The target is a GOLD domain-containing protein from Pontibacter: MIRIFCLLALIALSTSSCSKEDSEPPAQERPAPTVRVEAPATAQLGETVSIEVYFQVNGGCGQFGSFDVSTTGKETTMRVVAKYKGTICTDDLPIRKATYTFRPTEAGTYTFRFRSTPQVGFIVTTIQVEAS

The starting binder is a nanobody, numbered sequentially along its chain rather than by an antibody scheme: EVQLVESGGGLVKPGGSLRLSCAASGFTFKTYEMAWFRQAPGKEREFVSAIESDGYTWYADSVKGRFTISRDNAKNSLYLQMNSLRAEDTAVYYCAAQPPGGNGPDDWYWGQGTLVTVSS

Folding the sequences together gives this model.
Amino acid sequence: MIRIFCLLALIALSTSSCSKEDSEPPAQERPAPTVRVEAPATAQLGETVSIEVYFQVNGGCGQFGSFDVSTTGKETTMRVVAKYKGTICTDDLPIRKATYTFRPTEAGTYTFRFRSTPQVGFIVTTIQVEAS
Amino acid sequence: EVQLVESGGGLVKPGGSLRLSCAASGFTFKTYEMAWFRQAPGKEREFVSAIESDGYTWYADSVKGRFTISRDNAKNSLYLQMNSLRAEDTAVYYCAAQPPGGNGPDDWYWGQGTLVTVSS
């Protein structure tokens, strides 16, 4: 009479691929509407080009986080993503500034579309990049 | 054919809540930006809230903190949870959809609207 002993397998604690770690106060990220841009009308091929992007945040704790950028050819579409830190913030609508830079590798007309409010859509500017 | 059908409007007391729904068909829902606009009698249509295809949200200042927009791409549905309702929220609420590459309100498809009345 043979008794089969079941081997006790050690249950490895599998880490969940989705952590429910929402106790810390992370910076919230939200799109921020671009309200104005300042860019040169022309630039030279290979030159580093700067575009000043003015965006509105909701309250004094809103700051620049990043640009969310998508480029196809010479057309670049982007939005500002603001980040919010802290729990005691002013309730005004401050305008912040961030710089977007790029270095063109082809001559021609570059079009930049900056996401604003849904009512406005995009603020559009063009930069003529010259070969010489 | 793009179709947007709103539901969930009605009469509610100040301080109350309503949840609006918009059933969408005729387009690839997950790639469109979706929005709610409203129009009170005698006023121009105004923006309320929008949600981009990747889930980022926009709110008008007048509704921020009281309204929450959401989407369910599996059900081709858009929602607006409206809390702490006020008399000035009384309006016809419109679901709107904008294709990828759209450029503001002139590129939106519109539903027929659902009436929300906030009254004592």
């Amino acid at each position: 009479m043979i008794r089969i002993f079941c081997l006790l397998a050690l249950i490895a604690l599998s880490t969940s691929s989705c952590s429910k770690e929402d106790s810390e106060p992370p910076a919230q990220e939200r799109p921020a509407p671009t309200v104005r841009v300042e860019a040169p009308a022309t630039a030279q091929l290979g030159e580093t080009v700067s575009i000043e992007v003015y965006f509105q945040v909701n309250g004094g704790c809103g700051q620049f986080g990043s640009f969310d950028v998508s480029t196809t050819g010479k057309e670049t579409t982007m939005r500002v993503v603001a980040k919010y830190k802290g729990t005691i913030c002013t309730d005004d609508l401050p305008i912040r500034k961030a710089t977007y830079t790029f270095r063109p590798t082809e001559a021609g007309t570059y079009t930049f579309r900056f996401r604003s409010t849904p009512q406005v859509g995009f603020i559009v500017t063009t930069i003529q990049v010259e070969a010489s | 054919e793009v179709q947007l059908v709103e539901s969930g409007g009605g009469l509610v007391k100040p301080g109350g809540s309503l949840r609006l729904s918009c059933a969408a068909s005729g387009f690839t829902f997950k790639t469109y930006e979706m929005a709610w606009f409203r129009q009170a009698p005698g006023k121009e249509r105004e923006f309320v809230s929008a949600i981009e295809s990747d889930g980022y949200t926009w709110y008008a200042d007048s509704v921020k903190g009281r309204f929450t927009i959401s989407r369910d791409n599996a059900k081709n549905s858009l929602y607006l949870q409206m809390n702490s309702l006020r008399a000035e929220d009384t309006a016809v609420y419109y679901c709107a959809a904008q294709p990828p590459g759209g450029n503001g309100p002139d590129d939106w498809y519109w539903g027929q609207g659902t009436l929300v009345t906030v009254s004592s």

The site combines strands bearing Arg79, Arg113, Arg115 and Phe122 with a loop running from Ser116 to Gly121. The binder's Glu33, Glu52 and Asp54 form salt bridges to this basic surface, while its Phe47, Ala50 and Trp58 gather around target Pro118. None of these binders has been made or assayed, so structures and outcomes alike are predictions. Each mutant is built on and compared with the reference, the best design so far.

## W58M

Binder Trp58, in CDR2, lies against target Pro31 to Pro33 and Arg115 to Pro118. The thing to know about W58M is that it weakens the predicted interaction. The mutant cannot be placed reliably on the target. Methionine is hydrophobic, but probably cannot replace a broad, flat ring against prolines.

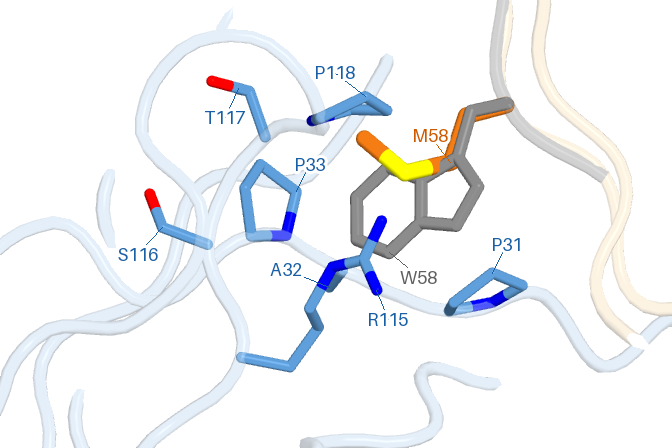
W58M laid onto the earlier pose, with the old side chain gray, the new one orange, and target residues including Pro33 and Pro118 blue. Dashes in these pictures mark polar contacts in a single prediction; the text follows the consensus of the predictions, so the two can differ.

## W58Q

The same tryptophan, spanning target Pro33 and Pro118, now becomes glutamine. According to the structural model, W58Q decreases binding. Again no dependable pose emerges, and a flexible, polar amide seems a poor match for proline rings.

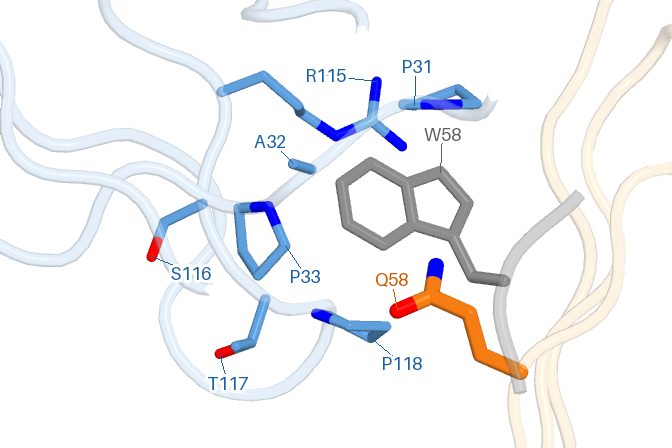
W58Q beside target Pro31 to Pro33 and Arg115 to Pro118.

## E52Y

Binder Glu52, in CDR2, forms salt bridges with target Arg79 and Arg115. In mutant E52Y, predicted binding is diminished. Its placement is uncertain, but tyrosine removes a complementary charge and adds bulk, and either could hurt.

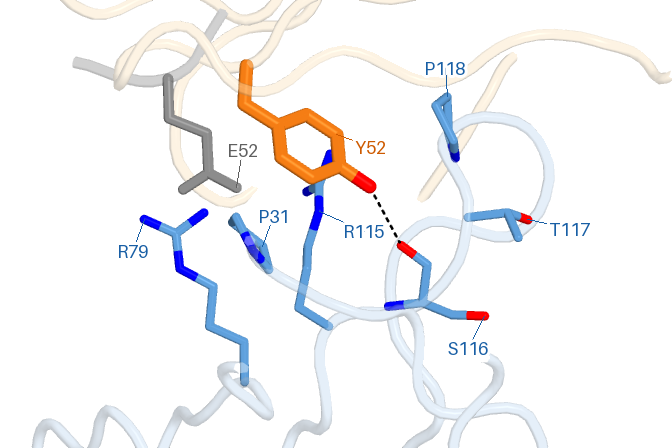
E52Y with target residues including Arg79, Arg115 and Pro118.

## G104H

Binder Gly104, in CDR3, only grazes target Pro118 and Gly121. The point about G104H is that it weakens the modelled interaction. There is no trustworthy pose to inspect; perhaps the ring lacks room, or the loop needs glycine's backbone freedom.

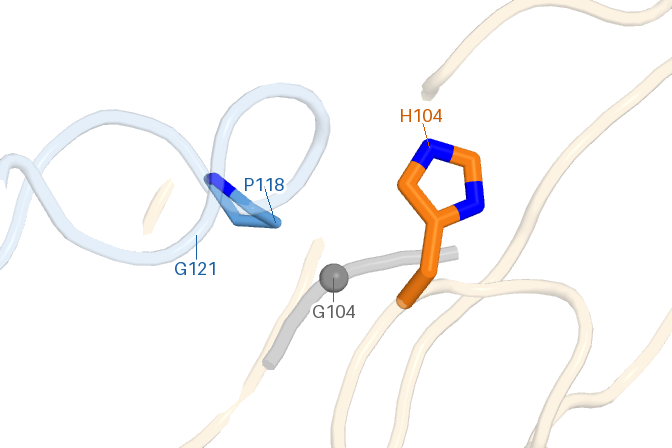
G104H laid onto the earlier pose, near target Pro118 and Gly121.

## G101S

Binder Gly101, also in CDR3, brushes target Arg113. According to the model, G101S increases binding, and this mutant becomes the reference.

The serine itself still hardly meets Arg113, but its neighbours engage. The binder's Pro100 backbone and Asn103 gain hydrogen bonds to that arginine, and Asn103 pairs backbone to backbone with target Phe122. Meanwhile binder Trp58 loses its packing against target Arg115 and Ser116. Serine probably acts indirectly, favoring a loop shape that fits the strands.

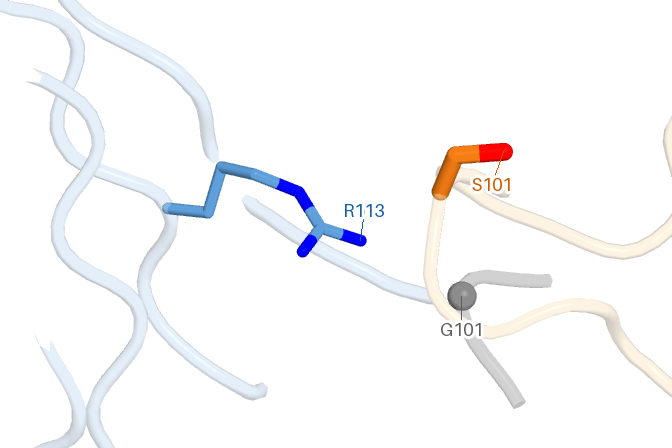
G101S near target Arg113.

## Q98R

Binder Gln98, early in CDR3, has only glancing contact with target Arg115 and Phe122. In mutant Q98R, predicted binding is greatly enhanced, and the mutation joins G101S in the reference.

The arginine hydrogen-bonds to the backbone of target Pro118. It also brings a positive charge close to target Arg115, which ought to cost something. Presumably the long side chain's hold on the loop outweighs that repulsion.

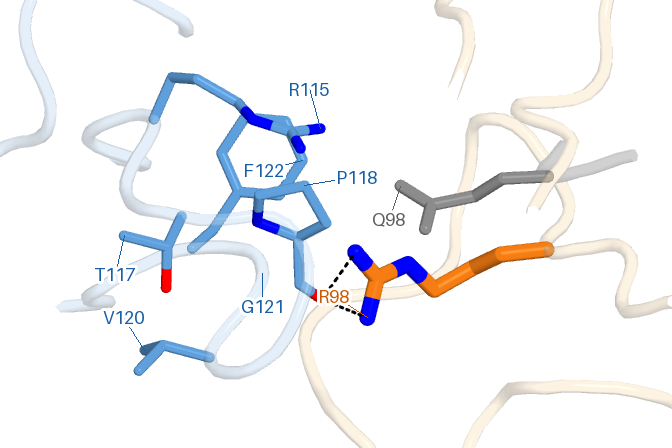
Q98R with target residues including Arg115, Pro118 and Phe122.

## W58S

In this reference, binder Trp58 rests on target Pro33, Thr117 and Pro118. The thing to know about W58S is that it sharply weakens the computed interaction. Serine scarcely reaches Pro118, and new packing of binder Glu52 against target Arg115 does not compensate. Together with methionine and glutamine, this suggests that the position needs the indole's large surface.

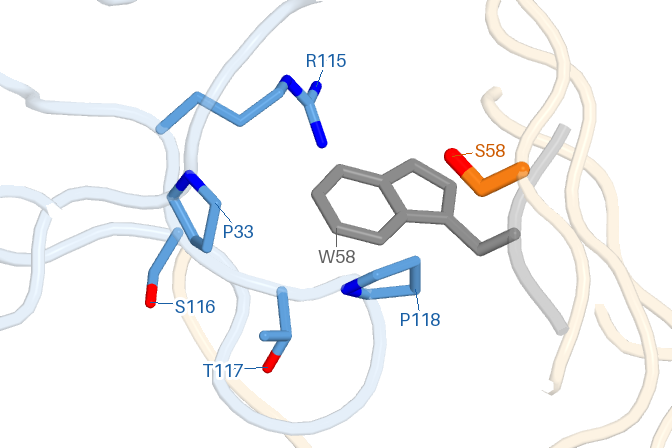
W58S beside target Pro33 and Arg115 to Pro118.

## G102H

Binder Gly102, in CDR3, hydrogen-bonds through its backbone to target Arg113. According to the structural model, G102H greatly decreases binding. That bond disappears, and histidine merely skims target Arg113 and Phe122. Binder Asn103 comes off target Val124, while in CDR2 Tyr56 settles against target Arg79 and Asp54 approaches the like-charged target Asp68. A side chain here may distort the loop and shift the whole binder.

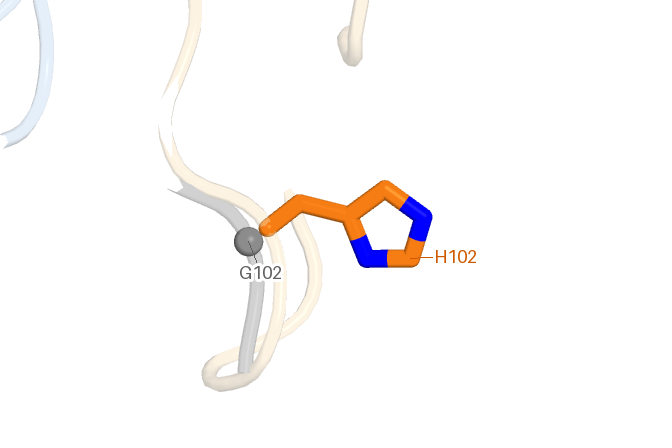
G102H, with no target residue close enough to be drawn.

## E52D

Binder Glu52, which bridges target Arg79 and Arg115, is shortened by one carbon. In mutant E52D, predicted binding is essentially preserved, and the reference stays as it is. Aspartate keeps the salt bridge to Arg79 but loses Arg115, and binder Tyr56 picks up target Pro25. Set beside tyrosine, this suggests that having an acid matters more than its exact reach.

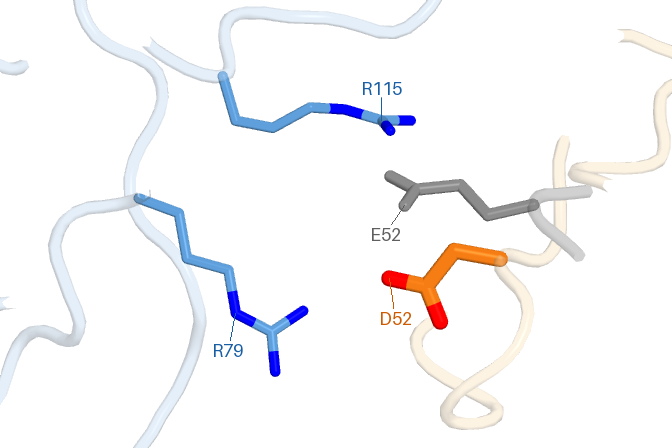
E52D with target Arg79 and Arg115.

## N103W

Binder Asn103 hydrogen-bonds to target Arg113, pairs with the backbone of Phe122 and leans on Val124. What matters about N103W is that it greatly weakens the predicted interaction. Tryptophan keeps the backbone pairing and lies against Arg113 and Phe122, but the arginine loses its hydrogen bonds to this position and to binder Pro100 and Gly102. The added packing appears to be a poor exchange for that polar network.

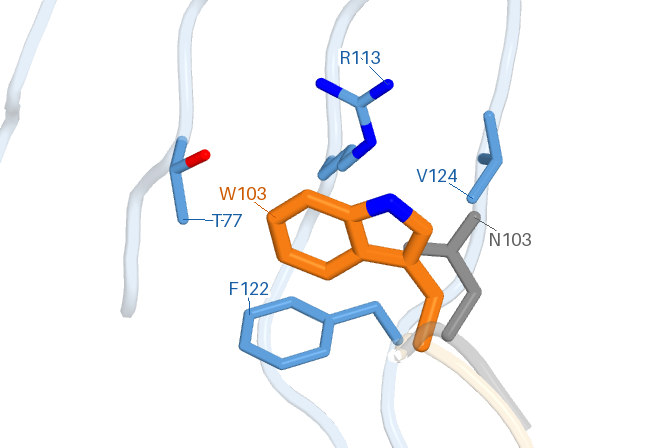
N103W among target Thr77, Arg113, Phe122 and Val124.

## D54G

Binder Asp54, in CDR2, makes a salt bridge with target Arg79. According to the model, D54G increases binding, so it is carried forward with G101S and Q98R.

Glycine makes no persistent target contact, but binder Glu52 now packs against target Arg115 while keeping its salt bridges. The contacts do not fully explain the gain. Glycine may ease the CDR2 turn, or the aspartate may have been dispensable with Glu52 already serving Arg79.

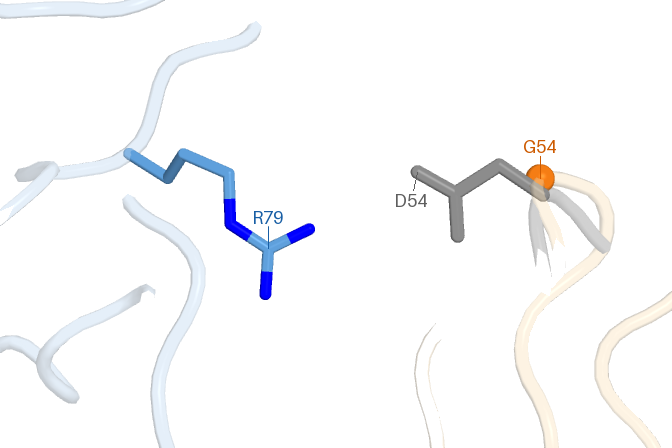
D54G near target Arg79.

## R98K

Binder Arg98 sits near target Arg115 and hydrogen-bonds to the backbone of target Pro118. In mutant R98K, expected binding is diminished. Lysine only brushes target Pro118 and Gly121, without the hydrogen bond, and binder Glu52 loses its packing on Arg115. Since the charge is unchanged, arginine's reach and bonding geometry are probably what count.

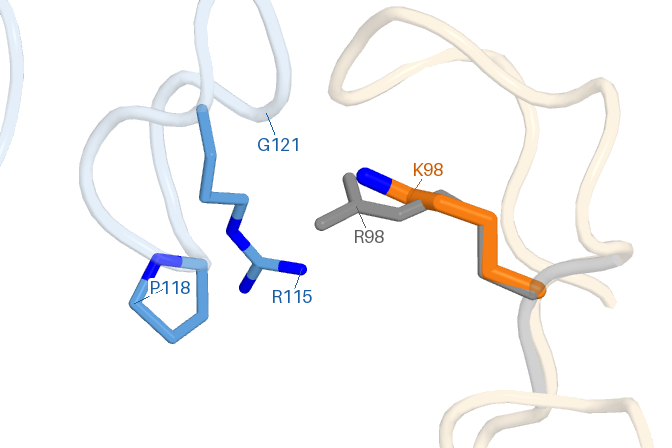
R98K with target Arg115, Pro118 and Gly121.

## N103M

Methionine now replaces binder Asn103, the partner of target Arg113, Phe122 and Val124. The thing to know about N103M is that it weakens the modelled interaction. Like tryptophan, it rests on Arg113 and Phe122 and retains the backbone pairing, while the hydrogen bonds from CDR3 to Arg113 vanish. Binder Glu52 also stops packing against target Arg115. Even a slimmer hydrophobic residue disrupts the network, which points to asparagine's amide as its organizer.

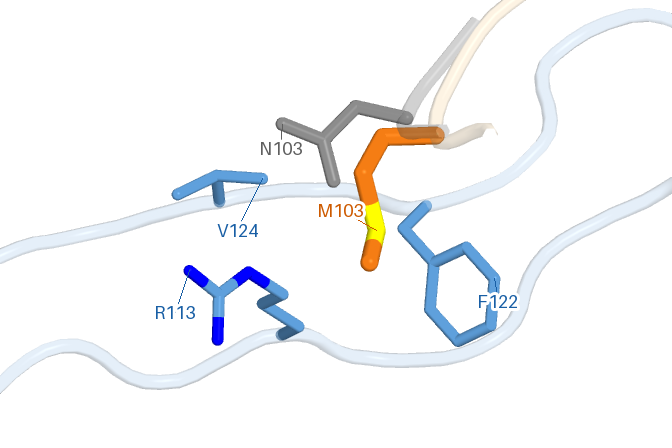
N103M beside target Arg113, Phe122 and Val124.

## R98H

Histidine takes the place of binder Arg98, which reaches the backbone of target Pro118. According to the structural model, R98H decreases binding. Histidine finds no lasting partner on the target. Binder Trp108 gains contact with Pro118, but binder Glu52 gives up its packing on target Arg115. As with lysine, the missing hydrogen bond is the likely cost.

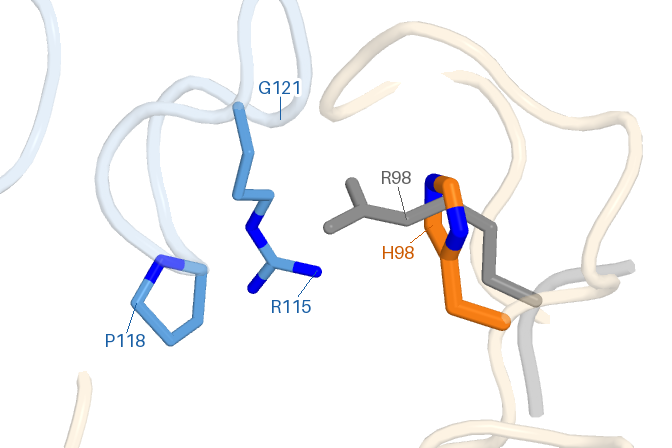
R98H with target Arg115, Pro118 and Gly121.

## G102M

Binder Gly102, whose backbone bonds to target Arg113, becomes methionine. In mutant G102M, predicted binding is severely diminished. Methionine has no stable target contact, and Arg113 also loses its bonds to binder Pro100 and Asn103. Asn103 gains packing against target Phe122, while binder Glu52 loses it against target Arg115. With histidine faring similarly, this turn seems unable to accommodate a large side chain.

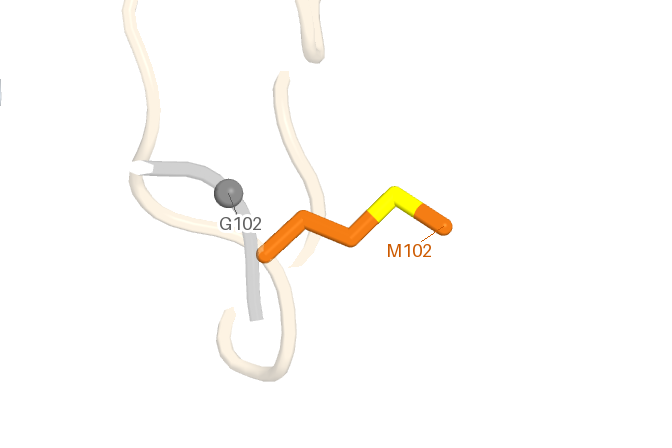
G102M, with no target residue near enough to be shown.

## What the target wants

The best design carries D54G+Q98R+G101S, has a confidently modelled interface, and is predicted to bind far better than the start: EVQLVESGGGLVKPGGSLRLSCAASGFTFKTYEMAWFRQAPGKEREFVSAIESGGYTWYADSVKGRFTISRDNAKNSLYLQMNSLRAEDTAVYYCAARPPSGNGPDDWYWGQGTLVTVSS

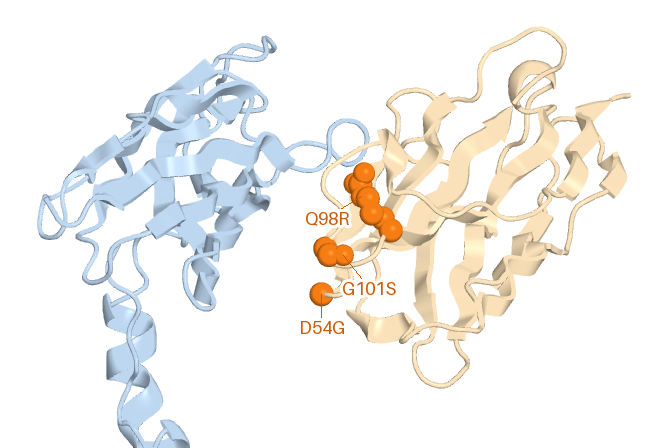
The whole final complex, with the target pale blue, the binder pale orange and the side chains that differ from the start as orange spheres.

The predictions favor a binder that meets the target's arginines in different ways. Target Arg79 and Arg115 take acids, supplied by binder Glu33 and Glu52, with aspartate about as good at 52. More acid is not necessarily better, since glycine is preferred to aspartate at binder position 54. Target Arg113 instead takes hydrogen bonds from the binder's Asn103 and the backbones of Pro100 and Gly102, apparently helped by Ser101.

Around target Pro118, the predictions favor the broad aromatic face of binder Trp58, alongside Phe47 and Ala50, with Arg98 long enough to bond to the target backbone. They disfavor smaller side chains at binder position 58, tyrosine at 52, lysine or histidine at 98, hydrophobic replacements at 103, and bulk in place of Gly102 or Gly104.